# Shaping a nanobody interface on a DUF222 domain-containing protein

The target was a DUF222 domain-containing protein from Geodermatophilaceae: MTTLPADLLPEIDRRITAAHSALGTARTGFTEYPTGEALTECETAEATLNELLELRFALTRGVGGAHSRALARARAA

The starting binder was a 122-residue nanobody: QVQLQESGGGLVQAGGSLRLSCAASGTISSIRAMGWYRQAPGKERELVAGIFRGGFTNYADSVKGRFTISRDNAKNTVYLQMNSLKPEDTAVYYCAVFVRDPSNPSRVYQYWGQGTQVTVSS

Predicted structure:
């Protein structure tokens, strides 16, 4: 893998911004009409944002297992 | 089925604090979101704060910075810490939980507490 963690941060940050926006939209929709589809949108957006935040944290702070998993995920993307 | 036990309401002076609790029991492994709603006389019920299974929270603009929702997963209890209370916060507060139907994931069931009165005097 020739990609360094700092090279990945701009793309990860773009994805975080998008996931955060999607989560806000999905949460508003669910609180208005609590359907299963609206809940799935919330859960999908939450999972995506959480994974990206964990990845970003690991790449900027990482030692140990969390760091190793974060690098593996970044390399596979 | 989910049973809800609410507590913590009452009368408080403006600027004061209250902490609401809502303990969920029963088929609790399917709970995907929990939250607090309120209804003032002559108004529609509105969201105050919600907390989703993934840990993300949602707040009404009118309570941001003053109210905090939290969850104790070991007790399946959601809390609403209400600080800097204002007379306009006076309402009946309802705990709600949202449960995905395991046999039909497109369906969400809603369970509601009976409500607890919060009265903020000026």
């Amino acid at each position: 893998m020739t990609t360094l963690p700092a090279d990945l941060l701009p793309e990860i940050d773009r994805r975080i911004t998008a996931a955060h926006s999607a989560l806000g939209t999905a949460r508003t929709g669910f609180t208005e009409y609590p359907t299963g589809e609206a809940l799935t949108e919330c859960e999908t957006a939450e999972a995506t944002l959480n994974e990206l935040l964990e990845l970003r944290f690991a790449l900027t702070r990482g030692v140990g297992g969390a760091h190793s998993r974060a690098l593996a995920r970044a390399r596979a993307a | 089925q989910v049973q809800l036990q609410e507590s913590g309401g009452g009368l408080v002076q403006a600027g004061g604090s209250l902490r609401l609790s809502c303990a969920a029991s029963g088929t609790i492994s399917s709970i995907r979101a929990m939250g607090w709603y309120r209804q003032a006389p002559g108004k529609e019920r509105e969201l105050v704060a919600g907390i989703f299974r993934g840990g993300f929270t949602n707040y009404a603009d009118s309570v941001k910075g003053r109210f905090t929702i939290s969850r104790d997963n070991a007790k399946n209890t959601v809390y609403l810490q209400m600080n800097s209370l204002k007379p306009e916060d006076t309402a009946v507060y309802y705990c709600a939980v949202f449960v995905r139907d395991p046999s039909n994931p497109s369906r969400v069931y809603q369970y509601w507490g009976q409500g607890t009165q919060v009265t903020v005097s000026s």

The site comprised the target's helical residues R27, F30, T31, G36, L39, T40, C42, E43 and E46, together with loop residues P34 and T35. Numbering is sequential along each chain and follows no antibody scheme. All structures and binding outcomes here came from computation, not experiment. Each round was compared with the best design so far, called the reference, and its mutations were carried forward only where stated.

## Positions across the three CDRs

In round 1, F52N in the binder's CDR2 was predicted to impair binding. Neither the starting design nor the variant could be placed reliably on the target, so no contact explained the result.

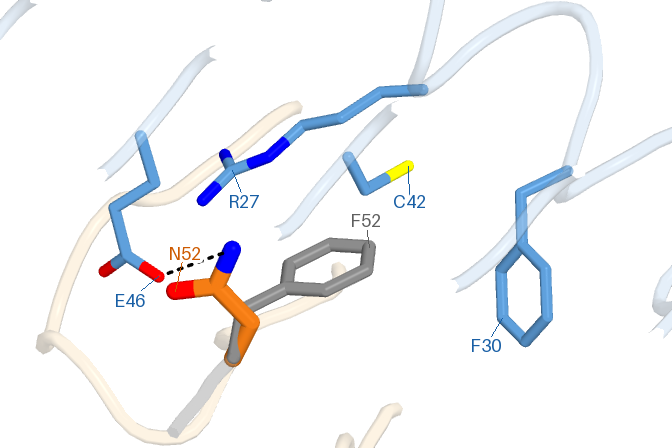
F52N, with the old side chain in gray, the new one in orange, and target residues R27, F30, C42 and E46 in blue. Each close-up shows one of several predicted models, with close polar atoms joined by dashes; the discussion ignores those that don't recur across predictions.

Round 2 introduced F98M in CDR3, which was predicted to be deleterious. A flexible thioether replaced an aromatic ring, but the binding mode remained uncertain.

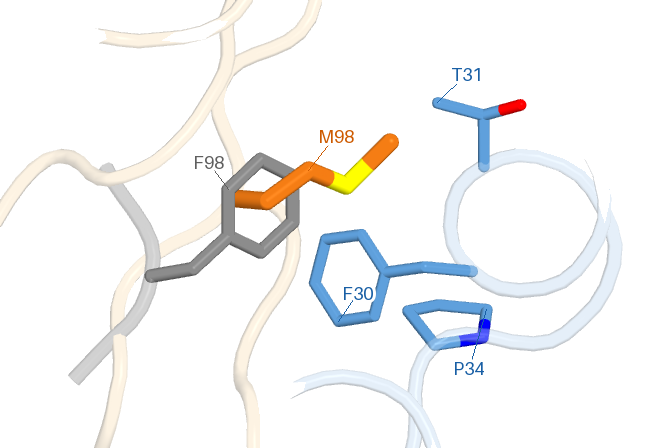
F98M with target residues F30, T31 and P34.

R100L, also in CDR3, was predicted to be damaging in round 3. It removed a positive charge, although without a dependable complex no partner for that charge could be assigned.

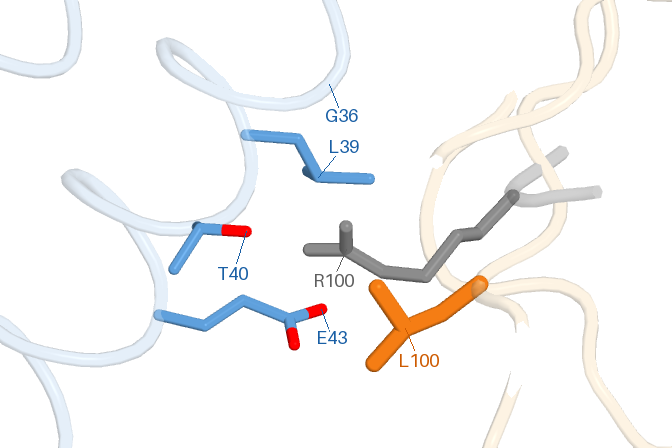
R100L with target residues G36, L39, T40 and E43.

The CDR2 mutation G54R was predicted to be neutral in round 4. Adding a long, charged side chain left the binder's placement unresolved, and glycine was retained.

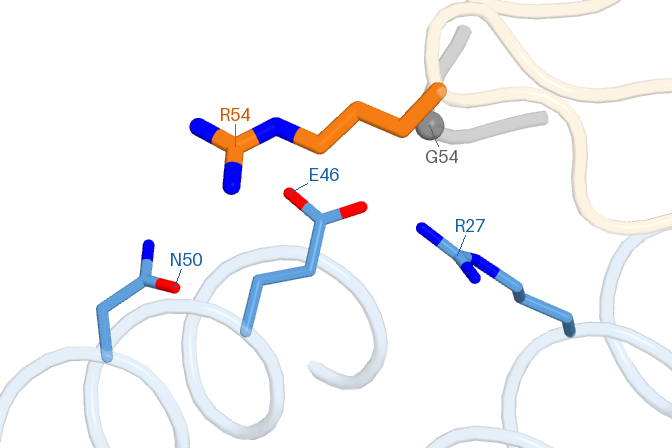
G54R with target residues R27, E46 and N50, the old binder superimposed on the new pose.

Round 5 combined A33G+F98Y+Y109T and was predicted to impair binding. Again no trustworthy complex emerged, and the effects of these CDR1 and CDR3 mutations could not be separated.

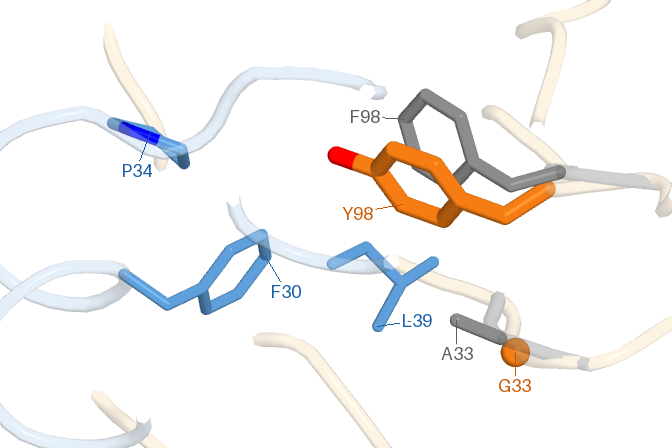
F98Y and A33G with target residues F30, P34 and L39, the old binder superimposed on the new pose.

In round 6, A33Y in CDR1 was predicted to improve binding greatly. The binder now adopted a well-defined pose, with Y33 against target F30. The large ring probably covered a hydrophobic surface beyond the reach of alanine's methyl group. This variant became the reference.

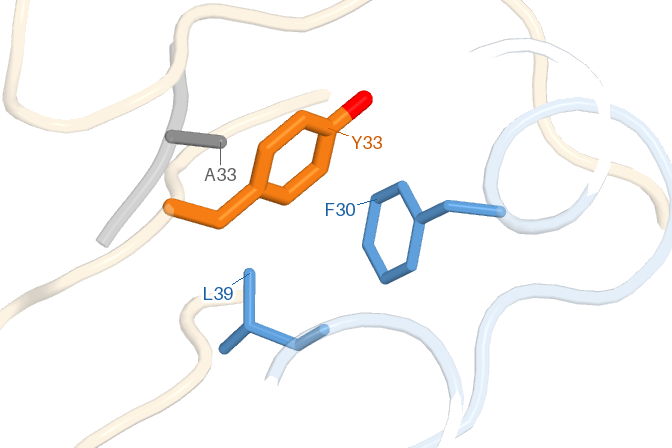
A33Y with target residues F30 and L39.

## Charged and aromatic side chains in CDR3 and CDR2

R100K was predicted to be deleterious in round 7. The binder's R100 had formed a hydrogen bond to target T40 and a salt bridge with E43. Lysine kept only the salt bridge, and binder R32 lost its contact with target L39. Charge alone therefore seemed insufficient, perhaps because arginine's broad guanidinium group engages neighbouring partners more readily.

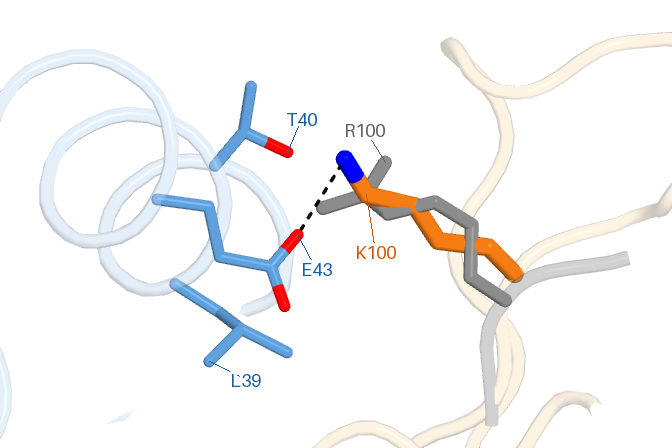
R100K with target residues L39, T40 and E43.

Round 8 tested F56L in CDR2, which was predicted to impair binding severely. Both side chains lay against target R27, so the contacts did not explain the loss. One possibility is that an aromatic face suits arginine better than an aliphatic branch does.

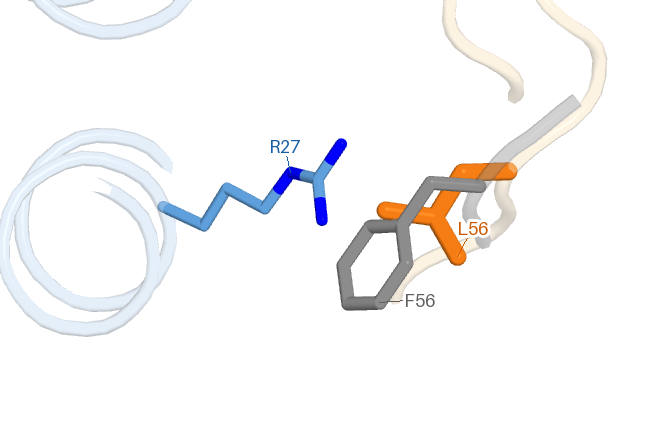
F56L with target residue R27.

R100L returned in round 9, now alongside Y33, and was predicted to be highly damaging. Leucine touched target L39 but could not bond to T40 or E43. The binder shifted: its R53 paired with target E43, and its F56 moved from R27 to L23 and E46. Binder Y37 and F98 also lost target P34 and T35, respectively, suggesting that R100 had helped to fix the orientation.

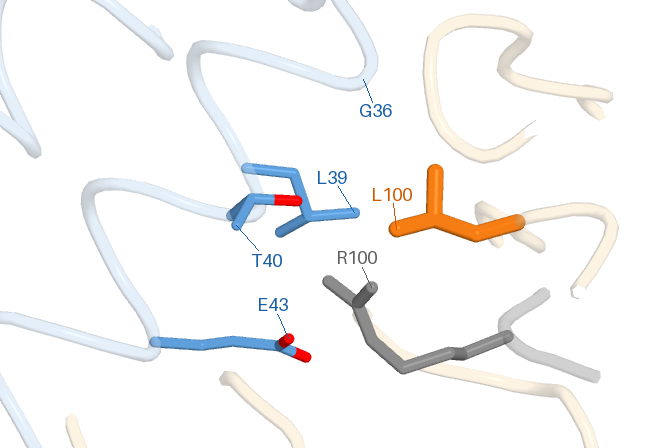
R100L with target residues G36, L39, T40 and E43.

In round 10, F98P was predicted to be strongly deleterious. Binder F98 had nestled among target F30, P34, T35, G36 and L39, whereas the variant could not be positioned reliably. Proline probably left this space unfilled and may also have distorted the CDR3 backbone.

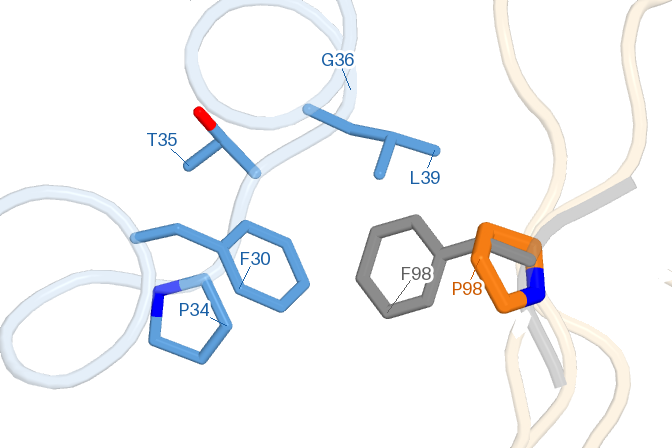
F98P with target residues F30, P34, T35, G36 and L39, the variant superimposed on the earlier pose.

## Position 52 and the surrounding loops

F52Y was predicted to be advantageous in round 11. Like phenylalanine, tyrosine rested against target R27, F30, L39 and C42. Elsewhere, binder W112 gained contact with target P34, while binder R32 lost L39. The added hydroxyl had no evident hydrogen-bond partner, so the benefit may have reflected a subtle adjustment of fit. Y52 joined Y33 in the reference.

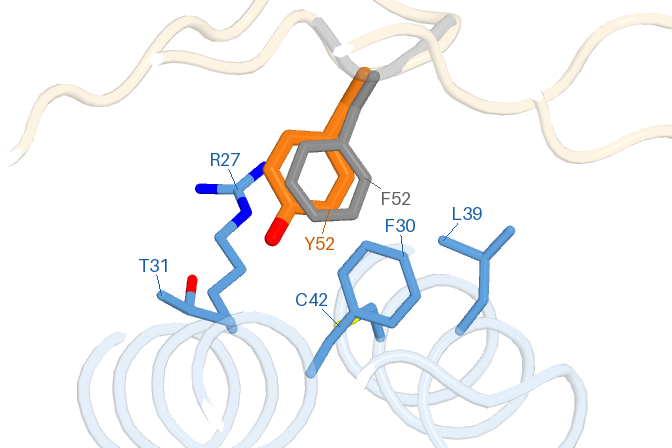
F52Y with target residues R27, F30, T31, L39 and C42.

Round 12 made the mutation Y52N, which was predicted to impair binding sharply. In place of the ring's broad packing, asparagine only grazed target R27 and E46. Binder Y33 also lost target L39, and W112 lost P34. A small polar side chain appeared unable to cover this patch, consistent with round 1.

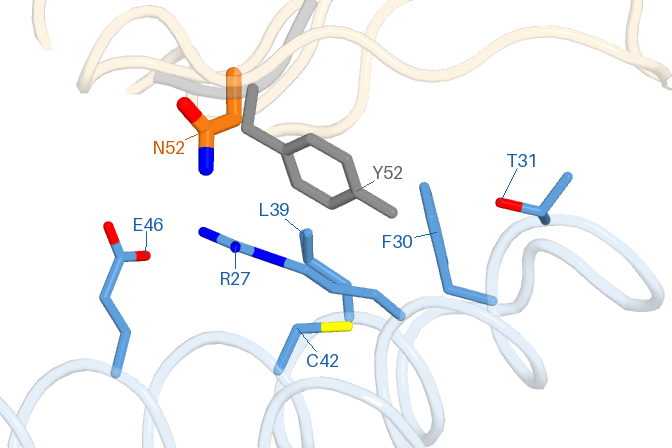
Y52N with target residues R27, F30, T31, L39, C42 and E46.

Y33I+Y52Q+Q110S was predicted to be severely damaging in round 13. No credible pose remained. Both binder tyrosines had covered target F30 and L39, whereas Q110 had only brushed P34, T35 and G36. Loss of the rings was the likelier cause, although no mutation was isolated.

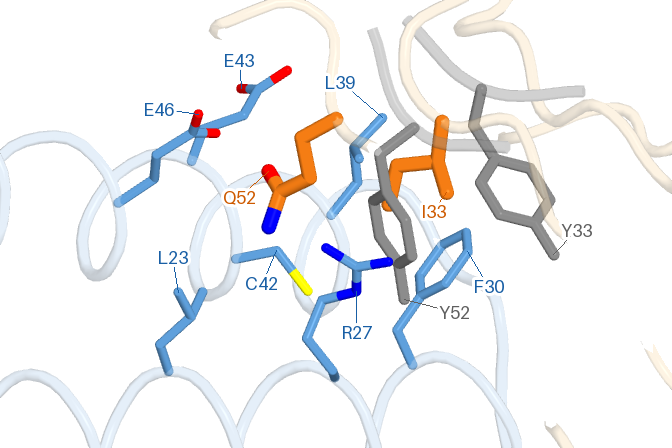
Y52Q and Y33I with target residues L23, R27, F30, L39, C42, E43 and E46.

In round 14, R32N+Y52L+N58Q was predicted to be deleterious. On the binder, N32 touched target L39 and replaced the E43 salt bridge with a hydrogen bond. L52 kept C42 and reached E46 but left R27, F30 and L39, while Q58 traded a hydrogen bond to T31 for contact with R27. The pose shifted, bringing the binder's G54 and G55 backbone into hydrogen bonds with target E46. These apparently did not offset the losses, which included contacts of binder Y33, Y37 and F56.

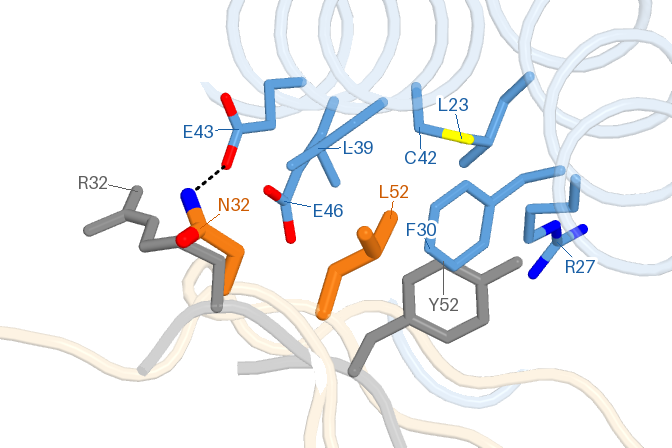
Y52L and R32N with target residues L23, R27, F30, L39, C42, E43 and E46.

## The rim and centre of the site

N58E in CDR2 was predicted to be tolerated in round 15, with essentially no change. Glutamate preserved the hydrogen bond to target T31 and added contact with R27, but formed no salt bridge despite their opposite charges. The reference kept N58.

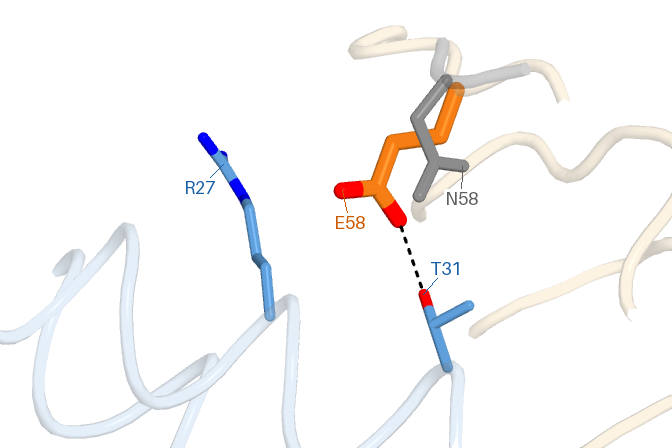
N58E with target residues R27 and T31.

Round 16 introduced Y33F+F98H+R100H, which was predicted to impair binding greatly. The original side chains had spanned the target from F30 to E43, and the variant had no dependable placement. Histidine is more polar than phenylalanine and, unlike arginine, mostly uncharged at neutral pH, but the loss could not be assigned to one mutation.

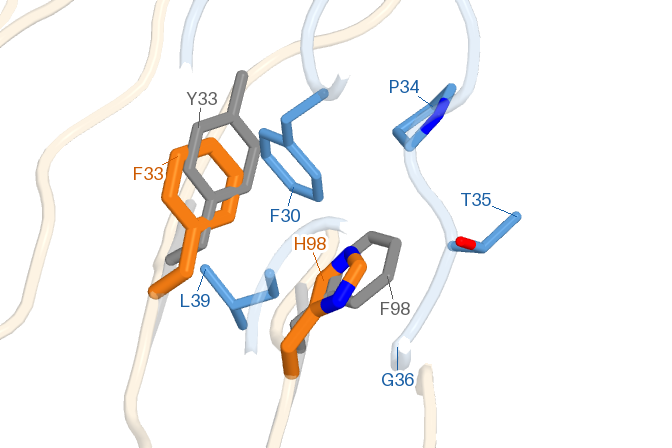
F98H and Y33F with target residues F30, P34, T35, G36 and L39.

Y52E+F56V+V108Q was predicted to be highly deleterious in round 17. The binding mode again became uncertain. Together, the mutations removed two rings from target R27, introduced a charge where Y52 had covered F30 and L39, and made the side chain facing G36 polar. Any of these might have contributed.

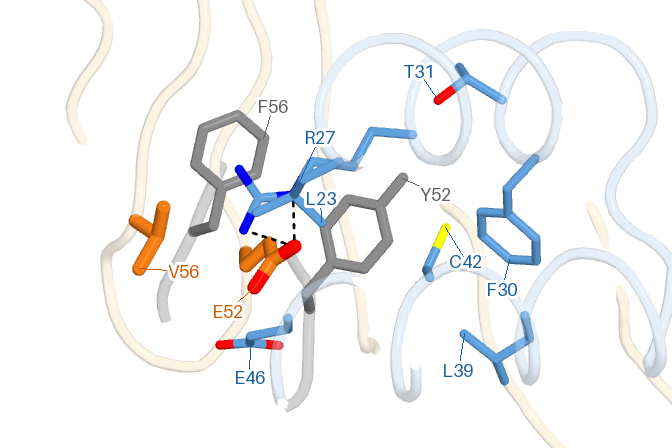
Y52E and F56V with target residues L23, R27, F30, T31, L39, C42 and E46.

In round 18, G54S+N58E+V108I was predicted to be beneficial. Binder S54 formed a hydrogen bond to target E46, where glycine had lacked a stable contact. I108 retained valine's contact with target G36 and also reached L39, while E58 lost the hydrogen bond to T31 and merely skimmed it and R27. Since N58E alone had been neutral, the gain plausibly involved S54, I108 or both. All three mutations entered the reference.

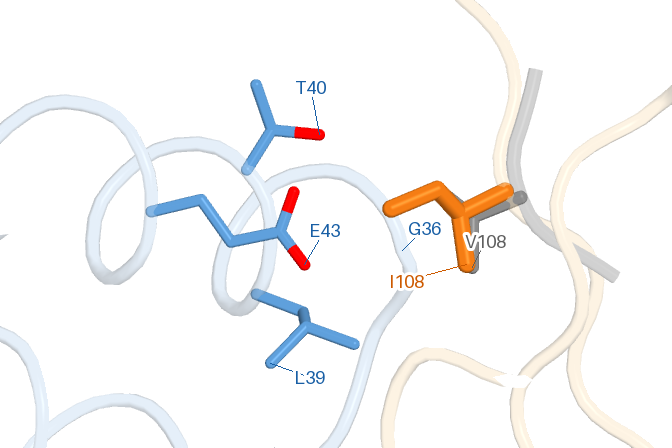
V108I with target residues G36, L39, T40 and E43.

## The assembled interface

The best design carried A33Y+F52Y+G54S+N58E+V108I and was predicted to bind far better than the start, with a confidently modelled interface.

Its sequence was: QVQLQESGGGLVQAGGSLRLSCAASGTISSIRYMGWYRQAPGKERELVAGIYRSGFTEYADSVKGRFTISRDNAKNTVYLQMNSLKPEDTAVYYCAVFVRDPSNPSRIYQYWGQGTQVTVSS

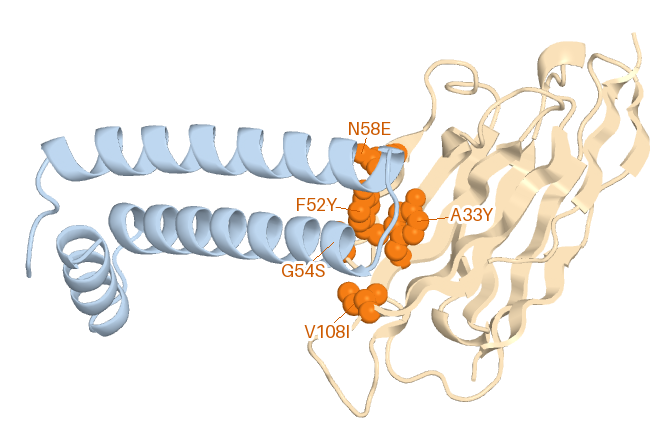
The final complex, with the target in pale blue, the binder in pale orange and side chains that differ from the start as orange spheres.

The predictions favored an aromatic core over target F30 and L39, supplied by binder Y33, Y52 and F98, with F56 against target R27. Beside this core, they preferred arginine to lysine or leucine at binder position 100, which joined R32 in salt bridges to target E43. The framework also took part, with binder Y37 and W112 against target P34 and L47 against T31. At the rim, a small hydrogen-bond donor at binder position 54 and a larger aliphatic side chain at 108 were favored in combination, while position 58 accepted asparagine or glutamate. The changes to avoid, by these predictions, were replacing the binder's rings at 52, 56 or 98 with non-aromatic side chains, reducing Y33 to alanine, and removing the guanidinium group at 100.